Biochemist: What surface does the binder cover on the target, a DUF3786 domain-containing protein from Clostridia?

Target: MLKEISEKEFEDKVNIRFKNINEGFFRFNNKILKVNEECEEKNMISFMEQAFDLNGEDNAYVDFYYNYIDDEAKEKFEKLLCQEDKEFLENFKNQCNDKGVYYRLSKDSIPFITRLNINEVLFCTIYFTKKPMTIWGNYNKKFPIFYDSEKVLELYDIIAKNNKLIIEQN

Starting minibinder, 82 residues: MIKEILKKDDNPEEILSKFASNLPEIAIKMSRKEIKEVLEALSPEKRKLFLKALDTAGTGASQVLFWKLEGKYKKEKKKKKK

Structural biologist: A patch of loops, helices and strands, mixing aromatic, aliphatic and polar side chains. All structures and binding changes here are computed rather than measured.

Biochemist: Say what V64I/E76D, in binder helices 4 and 5, does to the interaction.

Structural biologist: The starting design has no reliable pose, so neither old residue has known partners. The interaction is predicted to loosen, though the variant is equally hard to place and no contact explains it.

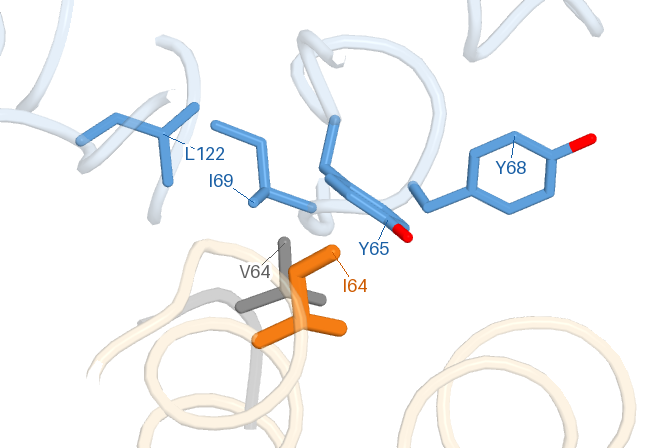
V64I near target Tyr65, Tyr68 and Ile69, with the old side chain gray, the new orange and target residues blue. These views use one predicted model apiece and draw its polar contacts as dashes; the text goes by what most predictions agree on, which may be fewer bonds.

Biochemist: What's the likely effect of P24R/R32L/A61S, in helices 1, 2 and 4?

Structural biologist: Their original contacts are unknown too. Likely a loss against the start, with the pose still too uncertain to say why.

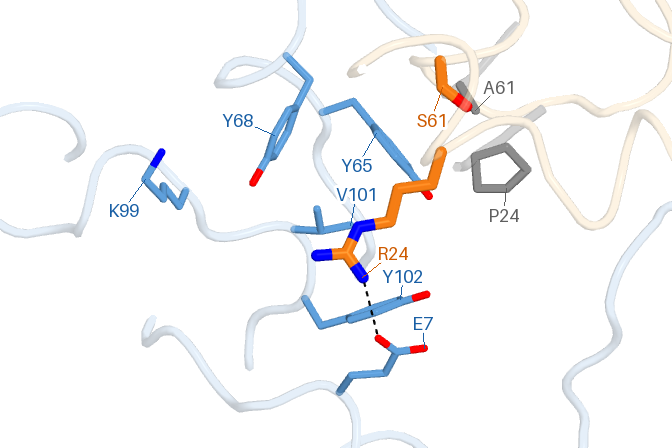
P24R and A61S near target Tyr65, Tyr68 and Val101.

Biochemist: Does A57W/T59V/E76R strengthen binding?

Structural biologist: These sit in the loop after helix 3 and in helices 4 and 5, without established partners. No, predicted binding gets weaker, again with no dependable pose to interpret.

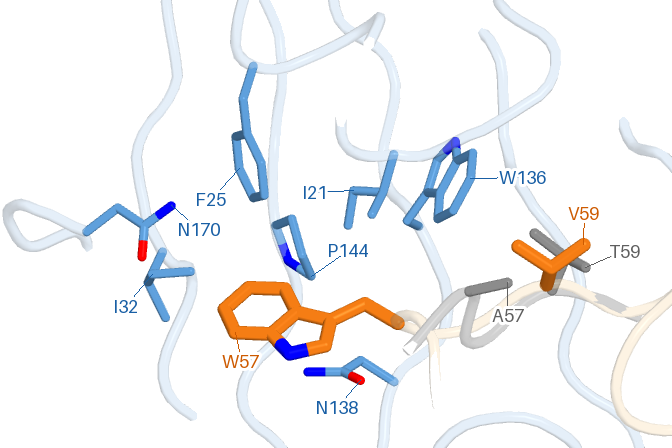
A57W and T59V near target Ile21 and Trp136.

Biochemist: What happens with S17L/T56L/G58P?

Structural biologist: They lie in helix 1, helix 3 and the following loop, also without known contacts. Binding probably improves greatly, making this the best design so far. A pose emerges: Leu17 grazes target Asn20 and Asn22, Leu56 forms a backbone-to-backbone hydrogen bond with target Ile21, and Pro58 rests on target Trp136. Proline may stiffen the loop, but no substitution is tested alone.

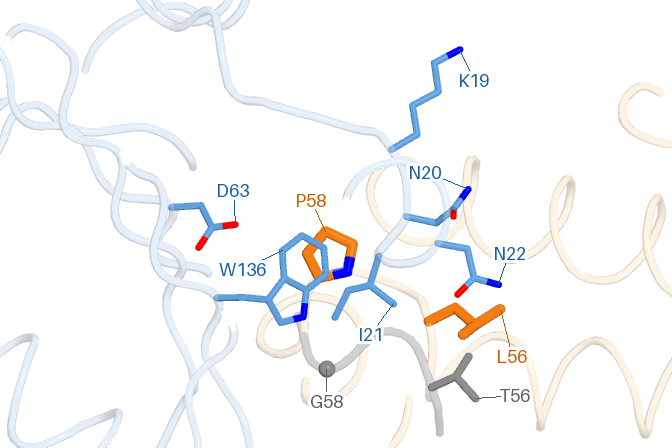
G58P and T56L near target Ile21 and Trp136, with the old binder laid onto the new pose.

Biochemist: True or false: adding I28K/A57V/G60P would cost binding.

Structural biologist: Ile28, in helix 1, lies against target Tyr65, Tyr68 and Val101. Ala57 brushes target Trp136, and Gly60, in helix 4, skims target Tyr65, Leu122 and Phe123. True, much predicted binding is lost, along with a reliable pose. Lysine may put charge into a hydrophobic contact, and proline may crowd the target.

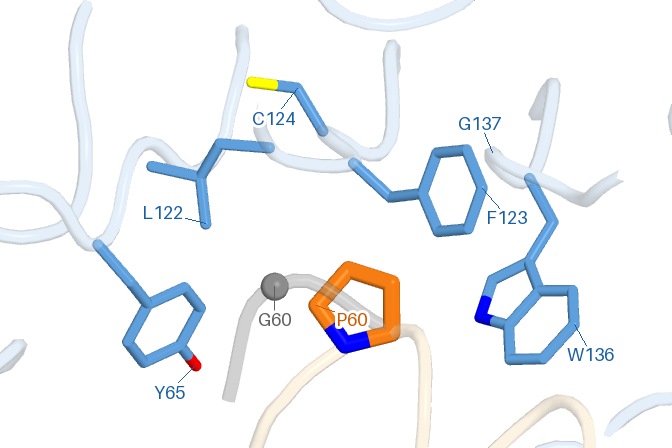
G60P near target Tyr65, Leu122 and Phe123.

Biochemist: Can you tell me whether P24F/V64T/K68R damages the interface?

Structural biologist: Pro24 grazes target Tyr65. In helix 4, Val64 meets target Tyr65, Tyr68 and Ile69, while Lys68 brushes that Tyr68. Yes, binding likely suffers badly, and the pose becomes uncertain. Threonine's hydroxyl may be unwelcome among those hydrophobic partners.

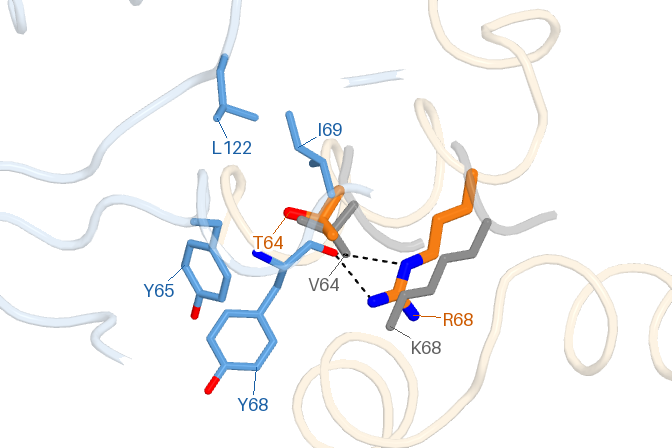
V64T and K68R near target Tyr65, Tyr68 and Ile69.

Biochemist: Say what N11S/L17T/T59P does.

Structural biologist: Asn11, in a loop, has no lasting contact, and Leu17 only light ones. Thr59 touches target Phe123 and Gly137, hydrogen bonding to the latter's backbone. The modelled interaction tightens, so these are kept. Ser11 stays free and Thr17 grazes target Asn20. Pro59 gives up the hydrogen bond but adds target Trp136; its ring may suit both the aromatics and the start of helix 4.

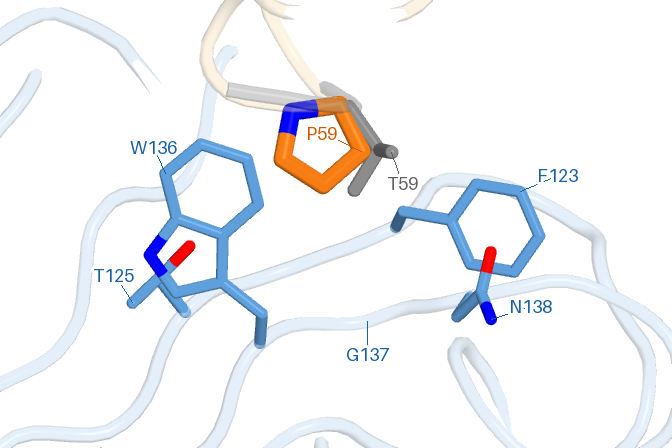
T59P near target Phe123, Trp136 and Gly137.

Biochemist: What's the likely effect of L51I/L56T/P58G?

Structural biologist: Leu51, in helix 3, has no steady partner; Leu56 lies against target Ile21, and Pro58 against target Trp136. Likely a large loss. Ile51 stays free, Thr56 retains only the backbone bond, and Gly58 hardly reaches the tryptophan. Less packing and a floppier loop could both contribute.

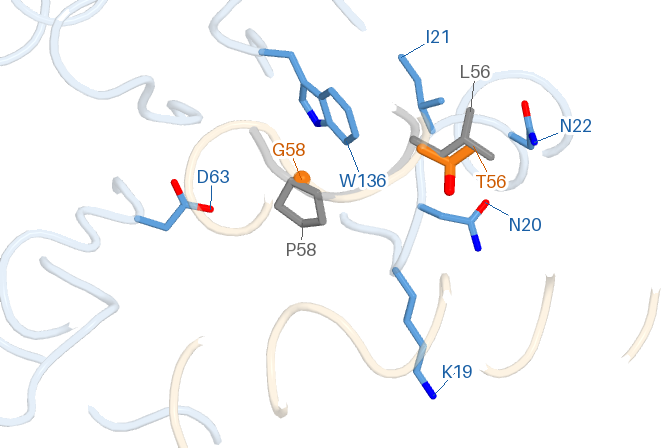
L56T and P58G near target Ile21 and Trp136.

Biochemist: Does S21D/K77L strengthen binding?

Structural biologist: Ser21, in helix 1, touches target Lys19 and hydrogen bonds to target Asn20; Lys77, in helix 5, has no steady partner. Yes, predicted binding strengthens, giving the best design so far. Asp21 keeps both contacts and Leu77 gains none, while side-chain packing by Leu56 and Pro58 recedes. A negative charge near the target lysine may help, though the contacts don't establish that.

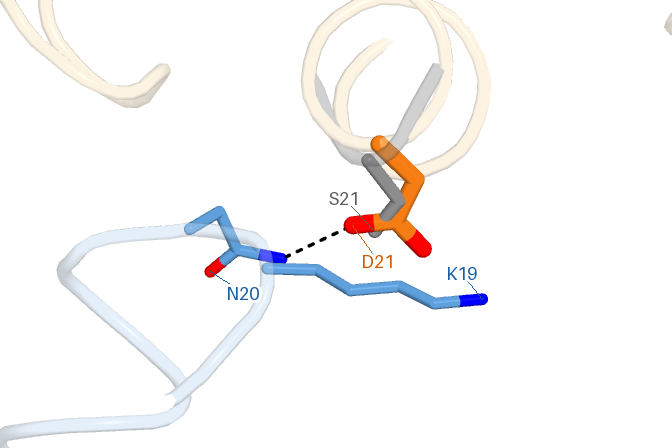
S21D near target Lys19 and Asn20.

Biochemist: What happens with T17V/L56S/A57T?

Structural biologist: Thr17 grazes target Asn20, Leu56 holds its backbone bond, and Ala57 skims target Lys19 and Trp136. Binding probably deteriorates sharply. Val17 loses contact, Thr57 brushes only the tryptophan, and Ser56 keeps the bond. Binder Ala20 and Pro58 actually gain packing, so contacts explain this poorly.

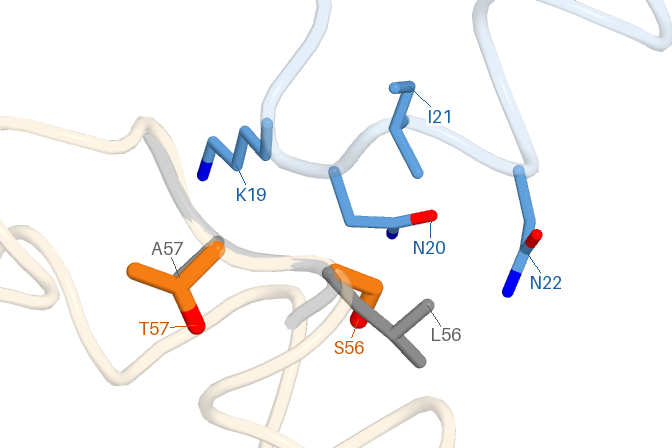
L56S and A57T near target Lys19, Asn20 and Ile21.

Biochemist: True or false: A20N/D21G/L56A would cost binding.

Structural biologist: Ala20 lightly touches Asp21's partners, target Lys19 and Asn20, and Leu56 bonds to target Ile21. True, the predicted loss is large. Ala56 keeps that bond and Pro58 settles against target Lys19, but binder positions 20 and 21 both disengage, probably weakening helix 1's hold.

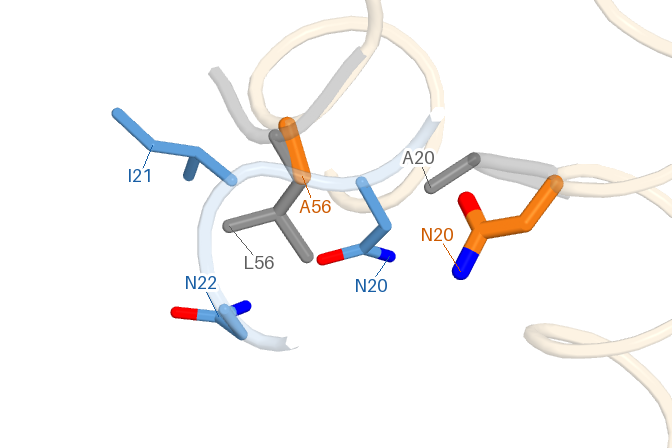
L56A and A20N near target Asn20, Ile21 and Asn22.

Biochemist: Can you tell me whether D55S/A57T/A61F damages the interface?

Structural biologist: Asp55, in helix 3, grazes target Ile21, Ala57 skims target Lys19 and Trp136, and Ala61 sits against target Tyr65. Yes, binding likely suffers greatly. Those contacts persist and Pro58 gains packing, but Ile28 comes off that tyrosine and Asp21 off that lysine. Phenylalanine's bulk may wedge helix 1 away.

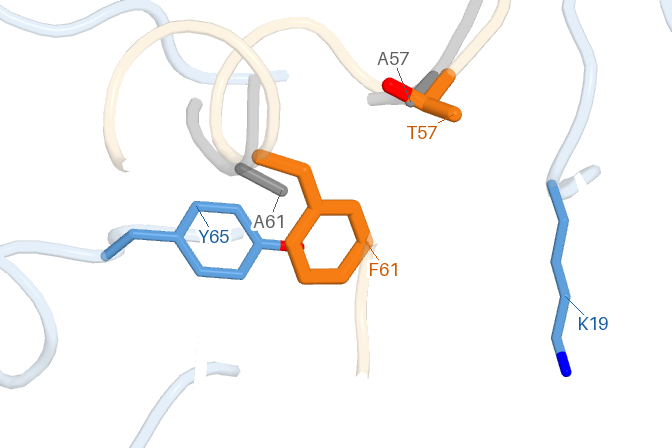
A61F and A57T near target Lys19 and Tyr65.

Biochemist: Say what P59T/Q63I/V64W, all in helix 4, does.

Structural biologist: Pro59 covers target Phe123, Trp136 and Gly137, and Val64 meets target Tyr68. Gln63 lies against target Leu122 and Phe123, hydrogen bonding to the latter's backbone. The modelled interaction loosens drastically, leaving no trustworthy pose. Isoleucine's side chain cannot make that bond, and tryptophan may be too big.

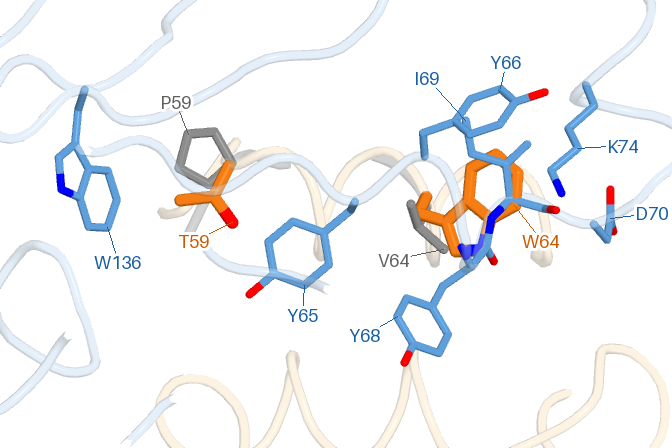
P59T and V64W near target Tyr68 and Trp136, with the variant laid onto the earlier design's pose.

Biochemist: What's the likely effect of A20G/A57S/P58K?

Structural biologist: All touch lightly: Ala20 at target Lys19 and Asn20, Ala57 and Pro58 at target Lys19 and Trp136, and Pro58 also at target Asp63. Likely a large loss. Gly20 and Ser57 remain peripheral, and Lys58 hydrogen bonds to target Tyr102. Binder Glu70 gains a salt bridge with target Lys76, while binder Trp67 trades target Leu122 for Phe77. A more flexible loop may let helix 4 shift.

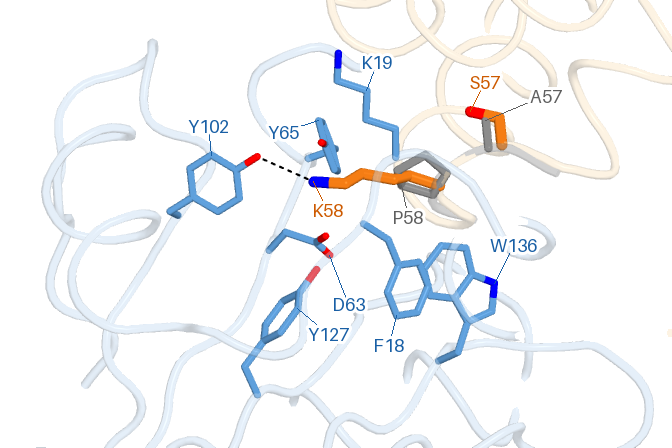
P58K and A57S near target Lys19, Tyr102 and Trp136.

Biochemist: Does I28V/L56M/Q63A strengthen binding?

Structural biologist: Ile28 meets target Tyr65 and Tyr68, while Leu56 and Gln63 bond to the target backbone. No, predicted binding gets weaker. Val28 keeps both tyrosines, and Met56 keeps its bond and adds target Asn20. Ala63 loses target Phe123, and Trp67 moves from target Leu122 to Lys76, Phe77 and Leu80. Glutamine's hydrogen bond may help position helix 4.

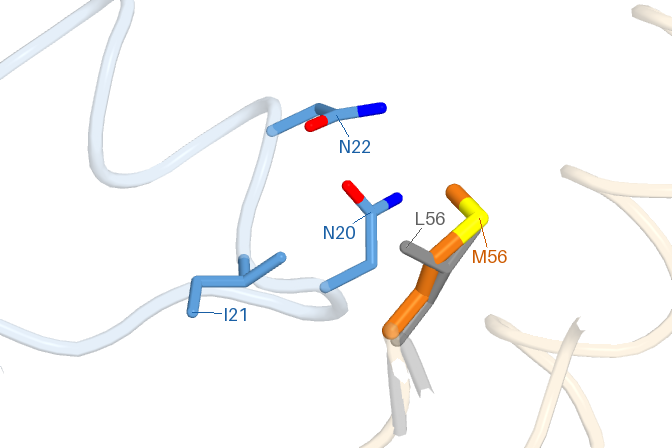
L56M near target Asn20, Ile21 and Asn22.

Biochemist: What happens with D21A/P59T/G60P?

Structural biologist: Asp21 engages target Lys19 and Asn20, Pro59 covers target Phe123, Trp136 and Gly137, and Gly60 skims target Tyr65, Leu122 and Phe123. Binding probably deteriorates severely, with no reliable pose. Thr59 was compatible with a pose earlier, whereas both Pro60 variants lack one, suggesting little room there.

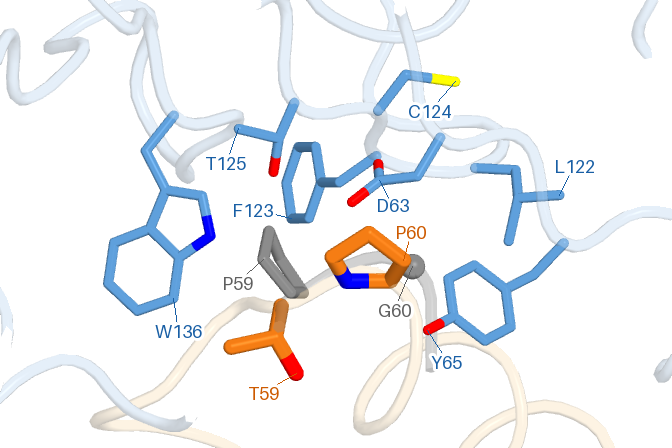
G60P and P59T near target Tyr65, Phe123 and Trp136.

Biochemist: True or false: R32Q/L56Q/P58A would cost binding.

Structural biologist: Arg32, in helix 2, forms salt bridges with target Asp70 and Glu72; Leu56 has its backbone bond and Pro58 its light contacts. True, predicted binding falls steeply. Gln56 adds packing on target Ile21 and a hydrogen bond to target Asn22, Ala58 stays peripheral, and binder Lys81 pairs with target Glu120. Neutral Gln32 loses both salt bridges, which may outweigh those gains.

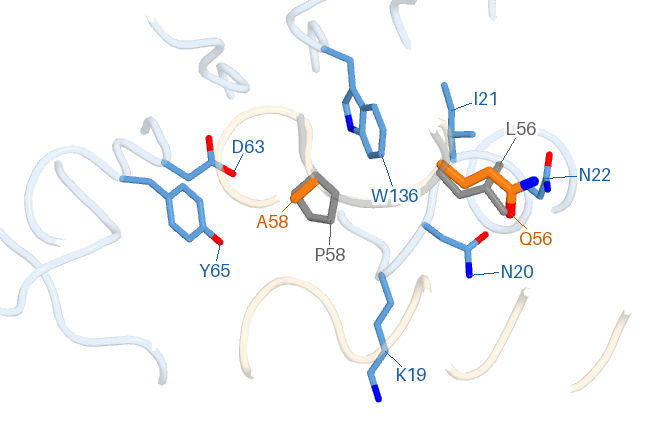
L56Q and P58A near target Ile21, Asn22 and Trp136.

Biochemist: Can you tell me whether D21S/P24W/P58G damages the interface?

Structural biologist: Asp21 engages target Lys19 and Asn20, Pro24 grazes target Tyr65, and Pro58 skims target Lys19, Asp63 and Trp136. Yes, binding likely suffers heavily. Ser21 keeps only the hydrogen bond, Trp24 reaches target Glu7, Gly58 touches little, and Leu56 regains packing. Lost charge and loop stiffness are plausible causes.

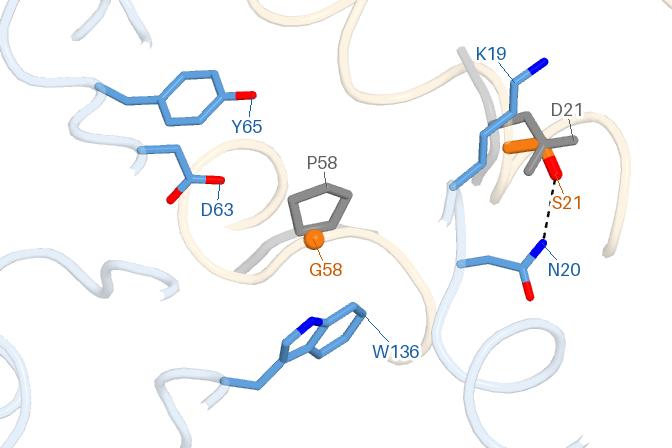
D21S and P58G near target Lys19, Asn20 and Trp136.

Biochemist: Which design is best overall?

Structural biologist: The one carrying N11S/S17T/S21D/T56L/G58P/T59P/K77L, which has a confidently modelled interface and far better predicted binding than the start.

Final design: MIKEILKKDDSPEEILTKFADNLPEIAIKMSRKEIKEVLEALSPEKRKLFLKALDLAPPGASQVLFWKLEGKYKKELKKKKK

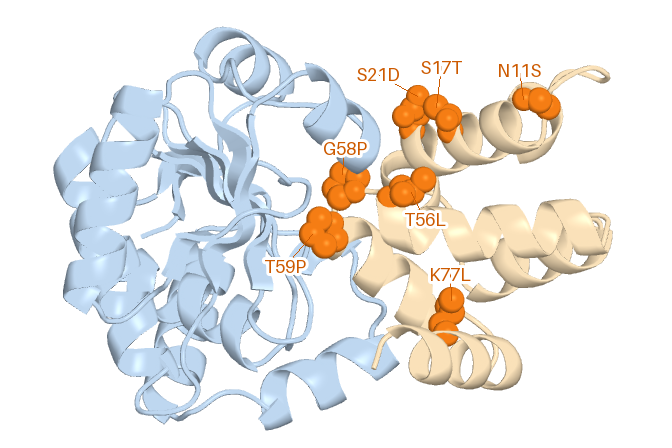
The final complex, with the target pale blue, the binder pale orange and side chains that differ from the start as orange spheres.

Biochemist: What does this target want from a binder?

Structural biologist: The predictions favor hydrophobic side chains of modest size, Ile28, Ala61 and Val64, against target Tyr65 and Tyr68, and Pro59 against target Phe123, Trp136 and Gly137. Trp67 covers target Ile69, Ala73 and Leu122, and Lys81 lies against target Tyr139. Polar anchors complete the interface: acidic Asp21 by target Lys19 and Asn20, basic Arg32 by target Asp70 and Glu72, and Gln63 bonding to target Phe123's backbone. Position 56 bonds to target Ile21 through its backbone, with leucine apparently preferred, and Pro58 seems useful for stiffness.

They disfavor proline at 60, bulky aromatics at 24, 61 or 64, charge at 28, and removing those anchors or Pro58. Since substitutions always came in groups, each preference remains an inference.